# Side-chain replacements in a minibinder against a Yersiniaceae acyl carrier protein

The binder covers a surface of Yersiniaceae acyl carrier protein where helices and adjoining loops present aliphatic and aromatic side chains, a serine and several acidic groups. It is a 92-residue minibinder that meets this surface with its first and third helices. All structures and binding outcomes here are predictions, with no experimental measurements behind them.

Target sequence: MTIEHSHFCWLLDELTQIRSYAGQAQCIDRQSRLIIDLHLDSLEMLELVSSVEKYSQQPLEDRIWMEWYRVQDVLDYLVEASTVPEIVS

Starting binder sequence: SHNYQREELEEQMYMFKLGHAPRLRRHLRRVVEENYSTEEFLRGMRRIEREVLEEAERRGMSEESKEFFRQMSRSNTEALLERLEAARRAQQ

Modelled complex:
Amino acid sequence: MTIEHSHFCWLLDELTQIRSYAGQAQCIDRQSRLIIDLHLDSLEMLELVSSVEKYSQQPLEDRIWMEWYRVQDVLDYLVEASTVPEIVS
Amino acid sequence: SHNYQREELEEQMYMFKLGHAPRLRRHLRRVVEENYSTEEFLRGMRRIEREVLEEAERRGMSEESKEFFRQMSRSNTEALLERLEAARRAQQ
Repeated sequence: MTIEHSHFCWLLDELTQIRSYAGQAQCIDRQSRLIIDLHLDSLEMLELVSSVEKYSQQPLEDRIWMEWYRVQDVLDYLVEASTVPEIVS
Repeated sequence: SHNYQREELEEQMYMFKLGHAPRLRRHLRRVVEENYSTEEFLRGMRRIEREVLEEAERRGMSEESKEFFRQMSRSNTEALLERLEAARRAQQ
């Protein structure tokens, strides 16, 4: 299991928990668009931002997450954040 | 001939969220850092809604998209107020 796969599994679980829908299975993949396909509202987007900050243990600047369009963009951030631990420490 | 209304609305909502979410994040940080009252919290939420709608007007966005945004913004305000009240109760 790769590091990216571990991040992806975490992210899928988190997106499922953040979404308000109950009882409806939805297919989420790396290409899913956060707003257009997953329909995250502003509050749900901020919940994602907060969860990513907690998971990565480092602050997340607005200019970074404001460019997140697809699930893959969040994954790319998580992979990059996990390879630069000195910034957090 | 109405078939693309949903796609247009979704794209308009994308644009509103780019304006709304970062303003909301900054306000929520101040709410926590400065221990805002409910009135101060609500005043900031109304200011953010107004600022985003003014930008939408400058961009020529449709009245339907603006109304949908107002409903989302107000729903977010209600949900956040509930969460703030719940968090205060949990601080026993």

Each variant is made from and compared with the baseline, the best design so far, which is initially the starting binder. Replaced residues always belong to the binder.

1. L18K puts a charged side chain in place of a helix 1 leucine that only grazes target M66. It is predicted to impair binding severely. No reliable pose emerges, and so slight an original contact does not explain the loss.

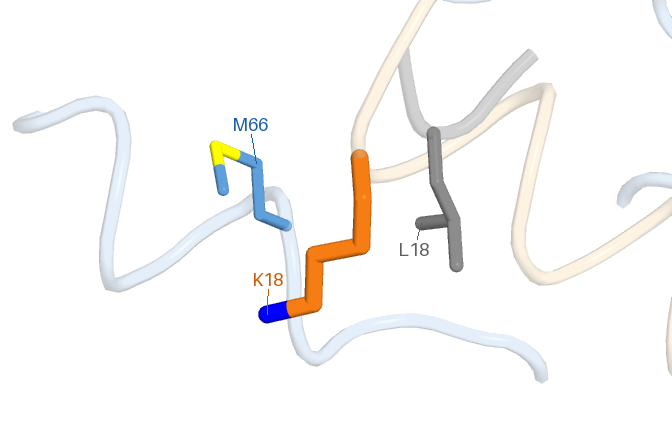
L18K near target M66, with the old side chain in gray, the new one in orange and the target residue in blue. Only one of the repeated predictions is pictured each time, with dashes for its possible hydrogen bonds; the text goes by what most predictions agree on, which may be fewer bonds.

2. E10T shortens and neutralizes a helix 1 glutamate that brushes target I36 and H39. Predicted binding is much impaired. T10 makes no lasting contact, the binder shifts, and its A21 loses contact with target S42. The cost may come from this displacement more than from the local change.

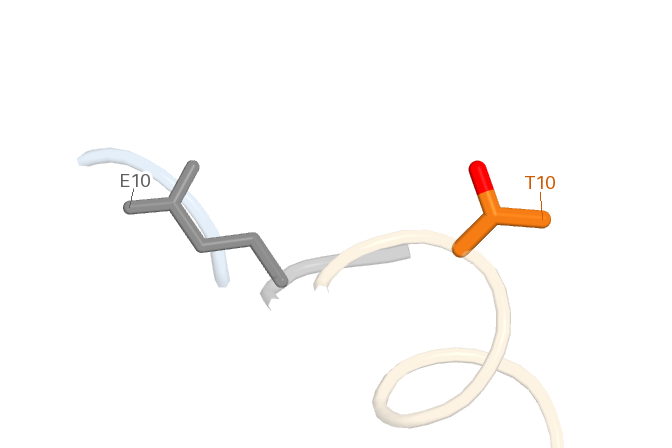
E10T, with the old binder laid onto the new pose and no target residue close enough to draw.

3. R25Y replaces a helix 1 arginine that lies against target L46, forms salt bridges with E53 and D62, and hydrogen-bonds to the L60 backbone. The replacement is predicted to impair binding greatly, and the binder cannot be placed with confidence. A neutral ring probably cannot stand in for a flexible cation between two carboxylates.

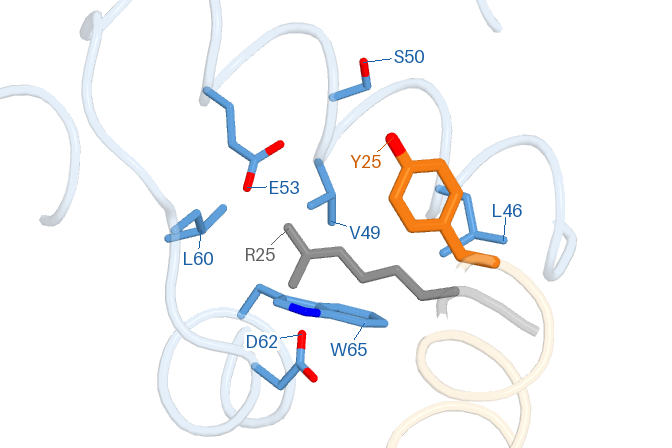
R25Y among target residues including L46, E53, L60, D62 and W65.

4. L24M exchanges the helix 1 leucine resting on target L46 for an unbranched side chain. The model predicts heavily impaired binding and gives no dependable pose. Both residues are hydrophobic, so the branched shape of leucine may be what matters.

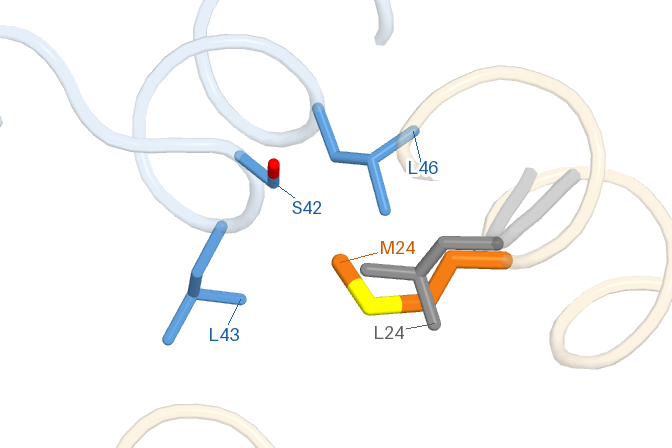
L24M beside target S42, L43 and L46.

5. H20Q alters a helix 1 histidine that both presses against target S42 and hydrogen-bonds to it. This is predicted to impair binding sharply. Q20 keeps the hydrogen bond but not the packing. Binder A21 also loses its contact with S42, while M72 no longer touches target D41 and binder N76 loses its hydrogen bond to that aspartate. The ring appears to help seat both helices.

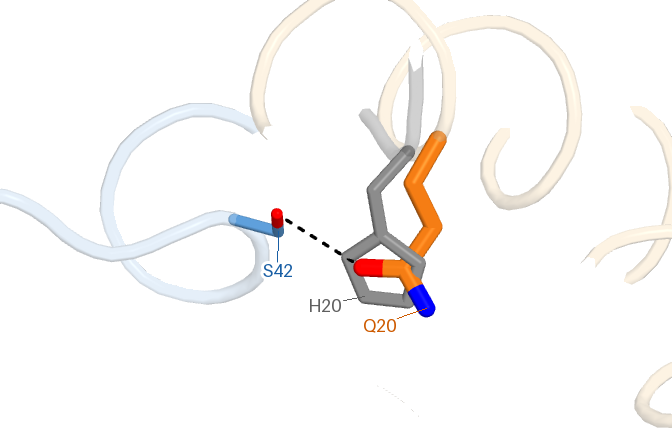
H20Q next to target S42.

6. A21S adds a hydroxyl to the helix 1 alanine tucked against target S42 and W65. Although small, the change is predicted to impair binding severely, leaving the pose uncertain. A polar group may be poorly accommodated in this close contact with tryptophan.

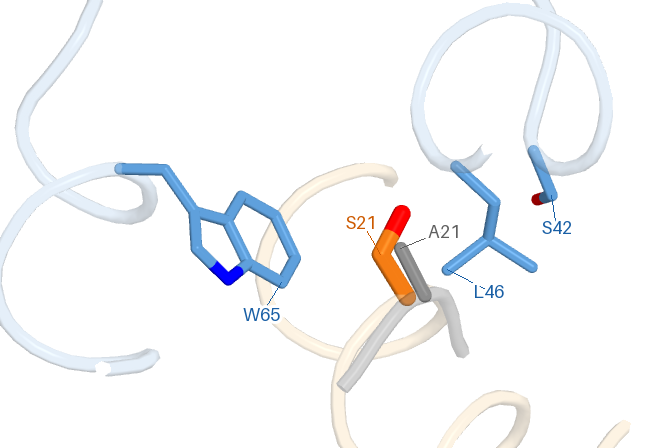
A21S with target S42, L46 and W65.

7. A21L offers target S42 and W65 a larger aliphatic group in place of the same methyl. Binding is predicted to be greatly impaired, and no convincing complex forms. Since leucine is nonpolar, crowding is the likely cause.

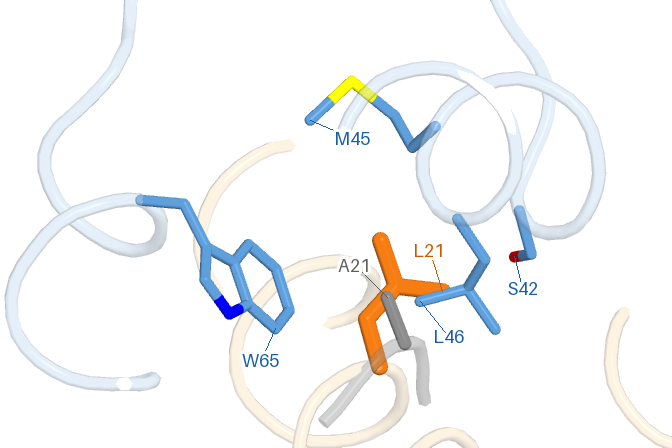
A21L with target S42, M45, L46 and W65.

8. M72L introduces a branch into the helix 3 residue that leans on D41, in a target loop. A large impairment of binding is predicted. There is no trustworthy pose to inspect, but leucine may lack the reach and flexibility that let methionine fit the loop.

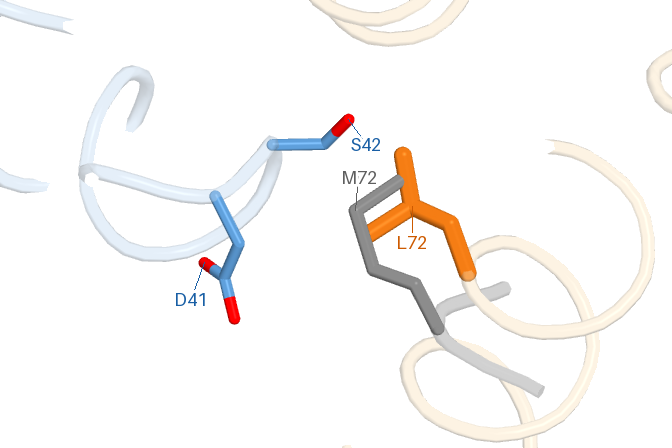
M72L near target D41 and S42.

9. A21F places an aromatic ring where the binder's alanine meets target S42 and W65. It is predicted to impair binding heavily, with no settled pose. Together with serine and leucine, this suggests a space that admits little more than a methyl group.

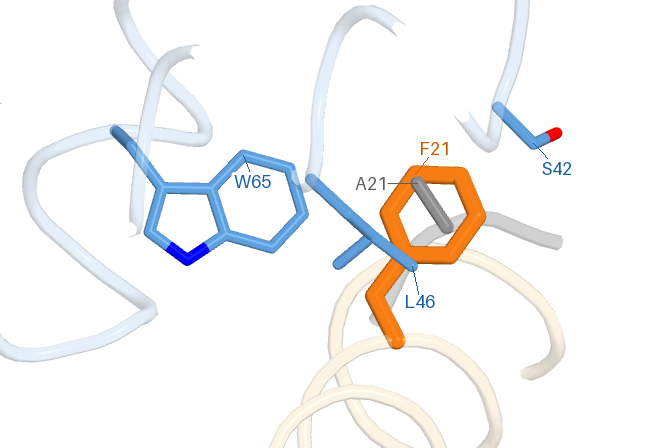
A21F with target S42, L46 and W65.

10. Y14H changes the helix 1 tyrosine that contacts target I35 and Y69. Modelled binding is strongly impaired, and the binder's placement becomes unreliable. The smaller, more polar ring probably covers this hydrophobic patch less well.

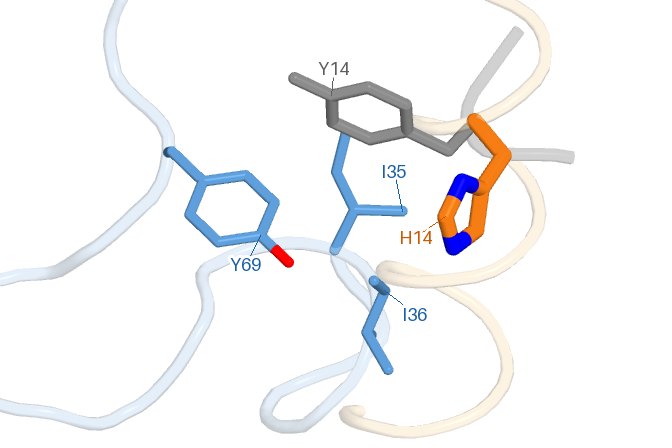
Y14H laid onto the earlier design's pose, with target I35, I36 and Y69.

11. R83E reverses the charge of a helix 3 arginine that lies along target L43 and forms a salt bridge with E47. The reversal is predicted to impair binding severely and yields no credible pose. Repulsion between the new carboxylate and E47 is a plausible reason.

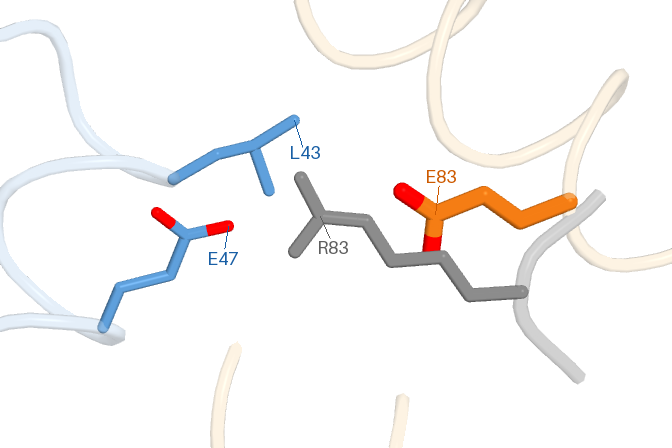
R83E beside target L43 and E47.

12. N76R replaces a helix 3 asparagine that hydrogen-bonds to target D41 and the L43 backbone while also resting against L43. The prediction is greatly impaired binding, without a well-defined complex. Arginine could in principle pair with D41, but it is probably too long to reproduce the short amide's bonds.

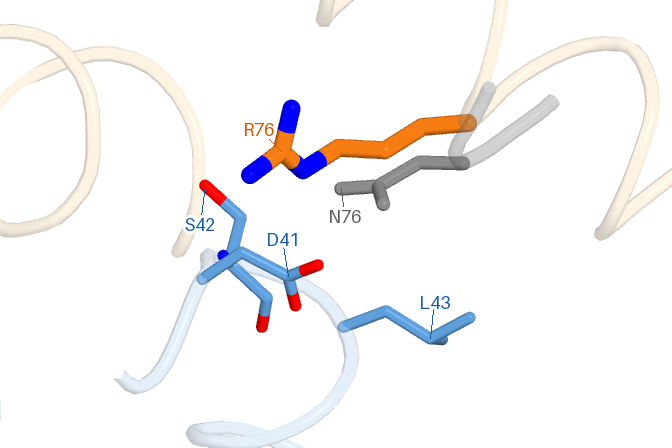
N76R with target D41, S42 and L43.

13. R83L puts a neutral, hydrophobic residue in place of the arginine that contacts target L43 and E47. It is predicted to improve binding and becomes the baseline. L83 has no persistent target contact, so the contacts do not explain the gain. The salt bridge seems dispensable here, which suggests that R83E suffers mainly from its added negative charge.

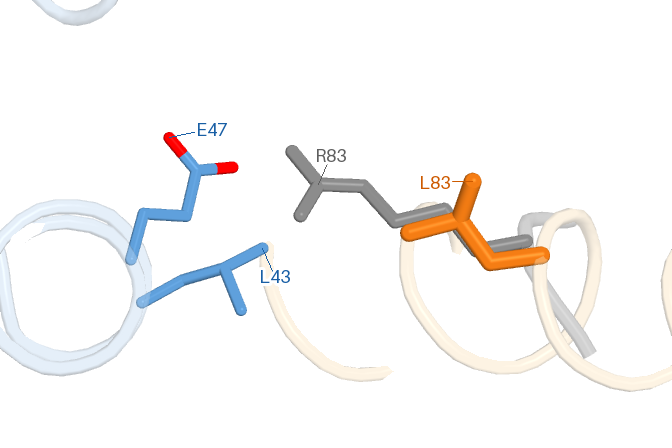
R83L beside target L43 and E47.

14. F16L trims a helix 1 phenylalanine that lightly touches target I35, L40 and S42. Predicted binding improves, and the baseline now carries F16L and R83L. L16 makes no consistent contact, and binder M72 loses a contact it had with target S42. Removing bulk may ease the fit, though the contacts offer no clear explanation.

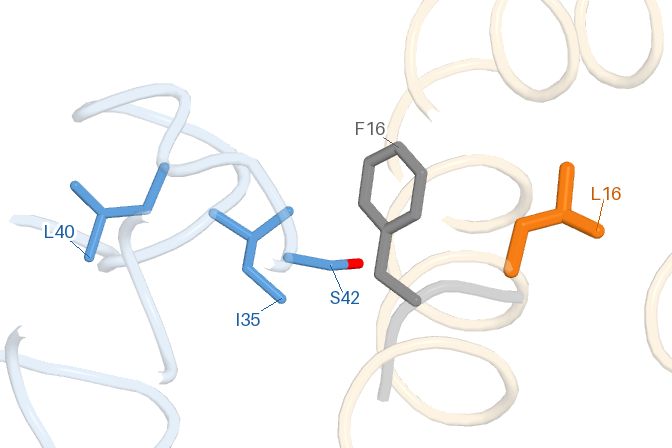
F16L near target I35, L40 and S42.

15. L16I and L18K alter two helix 1 leucines, the first without a stable target contact and the second just reaching target M66. The pair is predicted to impair binding greatly, and no reliable pose results. L18K is damaging alone in variant 1 and could account for this, so the effect of L16I remains unknown.

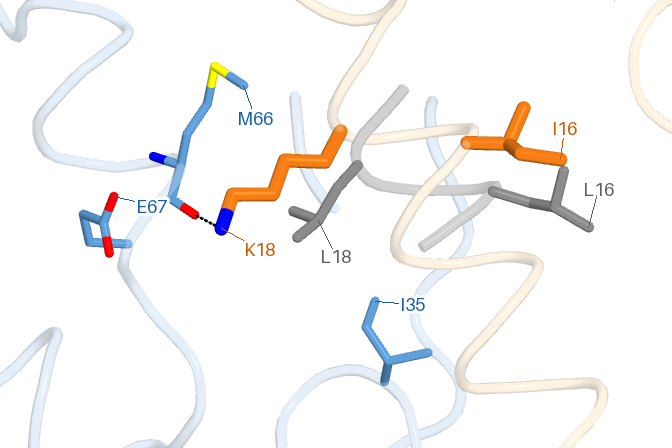
L16I and L18K with target I35, M66 and E67.

16. M13E adds a charge at a helix 1 position with no lasting target contact, while A79I enlarges a helix 3 alanine that skims target L43. Together they are predicted to impair binding severely, leaving the complex poorly defined. Isoleucine may crowd L43, but neither replacement is tested alone.

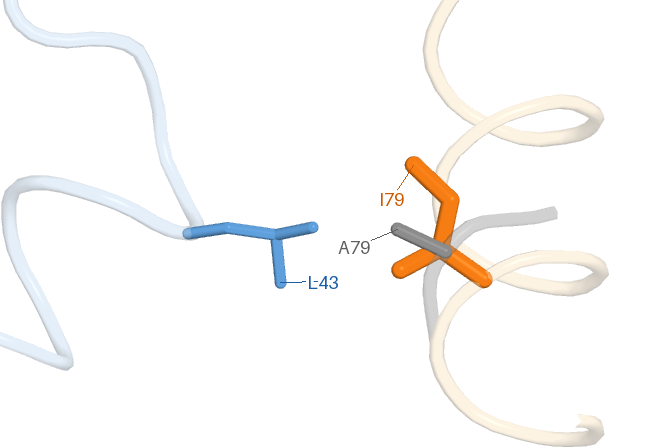
A79I next to target L43.

17. M13E is combined with L83R, which restores the starting arginine; neither outgoing residue holds a regular target contact. This variant is predicted to improve binding, and both replacements are kept. E13 lies against target I35 and Y69, presumably through its methylene groups, and binder R83 regains its contact with target L43 and its salt bridge with E47. Either replacement may contribute. The tolerance of E13 here points to A79I as the likelier problem in variant 16.

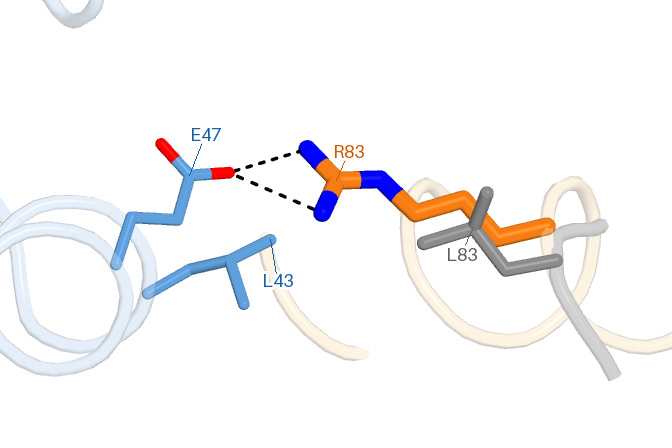
L83R beside target L43 and E47.

Variant 17 is the best design overall, with a confidently modelled interface and predicted binding far better than that of the starting binder. It differs from the start only by M13E and F16L.

Final binder sequence: SHNYQREELEEQEYMLKLGHAPRLRRHLRRVVEENYSTEEFLRGMRRIEREVLEEAERRGMSEESKEFFRQMSRSNTEALLERLEAARRAQQ

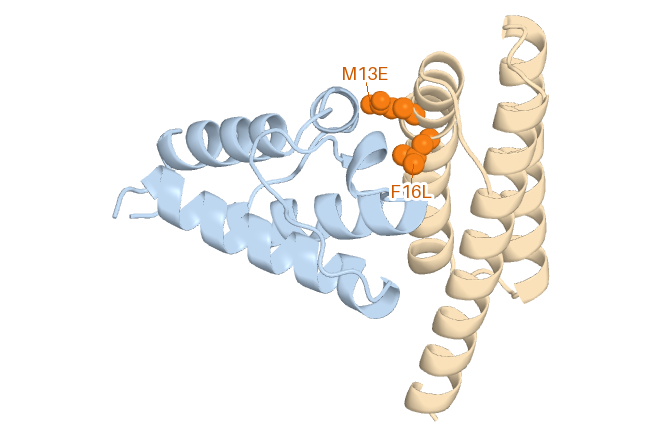
The final complex, with the target in pale blue, the binder in pale orange and the side chains changed by M13E and F16L as orange spheres.

The predictions favor a binder whose first helix combines close packing with a few well-placed polar groups. Position 25 calls for arginine, which reaches target E53, D62 and the L60 backbone. Histidine at 20 suits target S42, alanine at 21 fits against S42 and W65, and leucine at 24 covers L46. In the final complex, binder L16 settles against target I35, D41 and S42. Binder E13 covers target I35 and Y69, the patch that binder Y14 contacts at the start. Binder L9, K17, P22 and L80 add further packing, though no variant tests them.

On the third helix, the predictions favor methionine at 72 against target D41 and S42, and asparagine at 76 for hydrogen bonds to D41 and the L43 backbone. Position 83 accepts arginine or leucine, depending on the accompanying replacements, but disfavors glutamate near target E47. The predictions also argue against enlarging position 21, lysine at 18, threonine at 10, histidine at 14 and possibly extra bulk at 79. Even exchanging leucine and methionine at 24 or 72 carries a large predicted cost, so this surface appears to select for side-chain shape as well as hydrophobicity.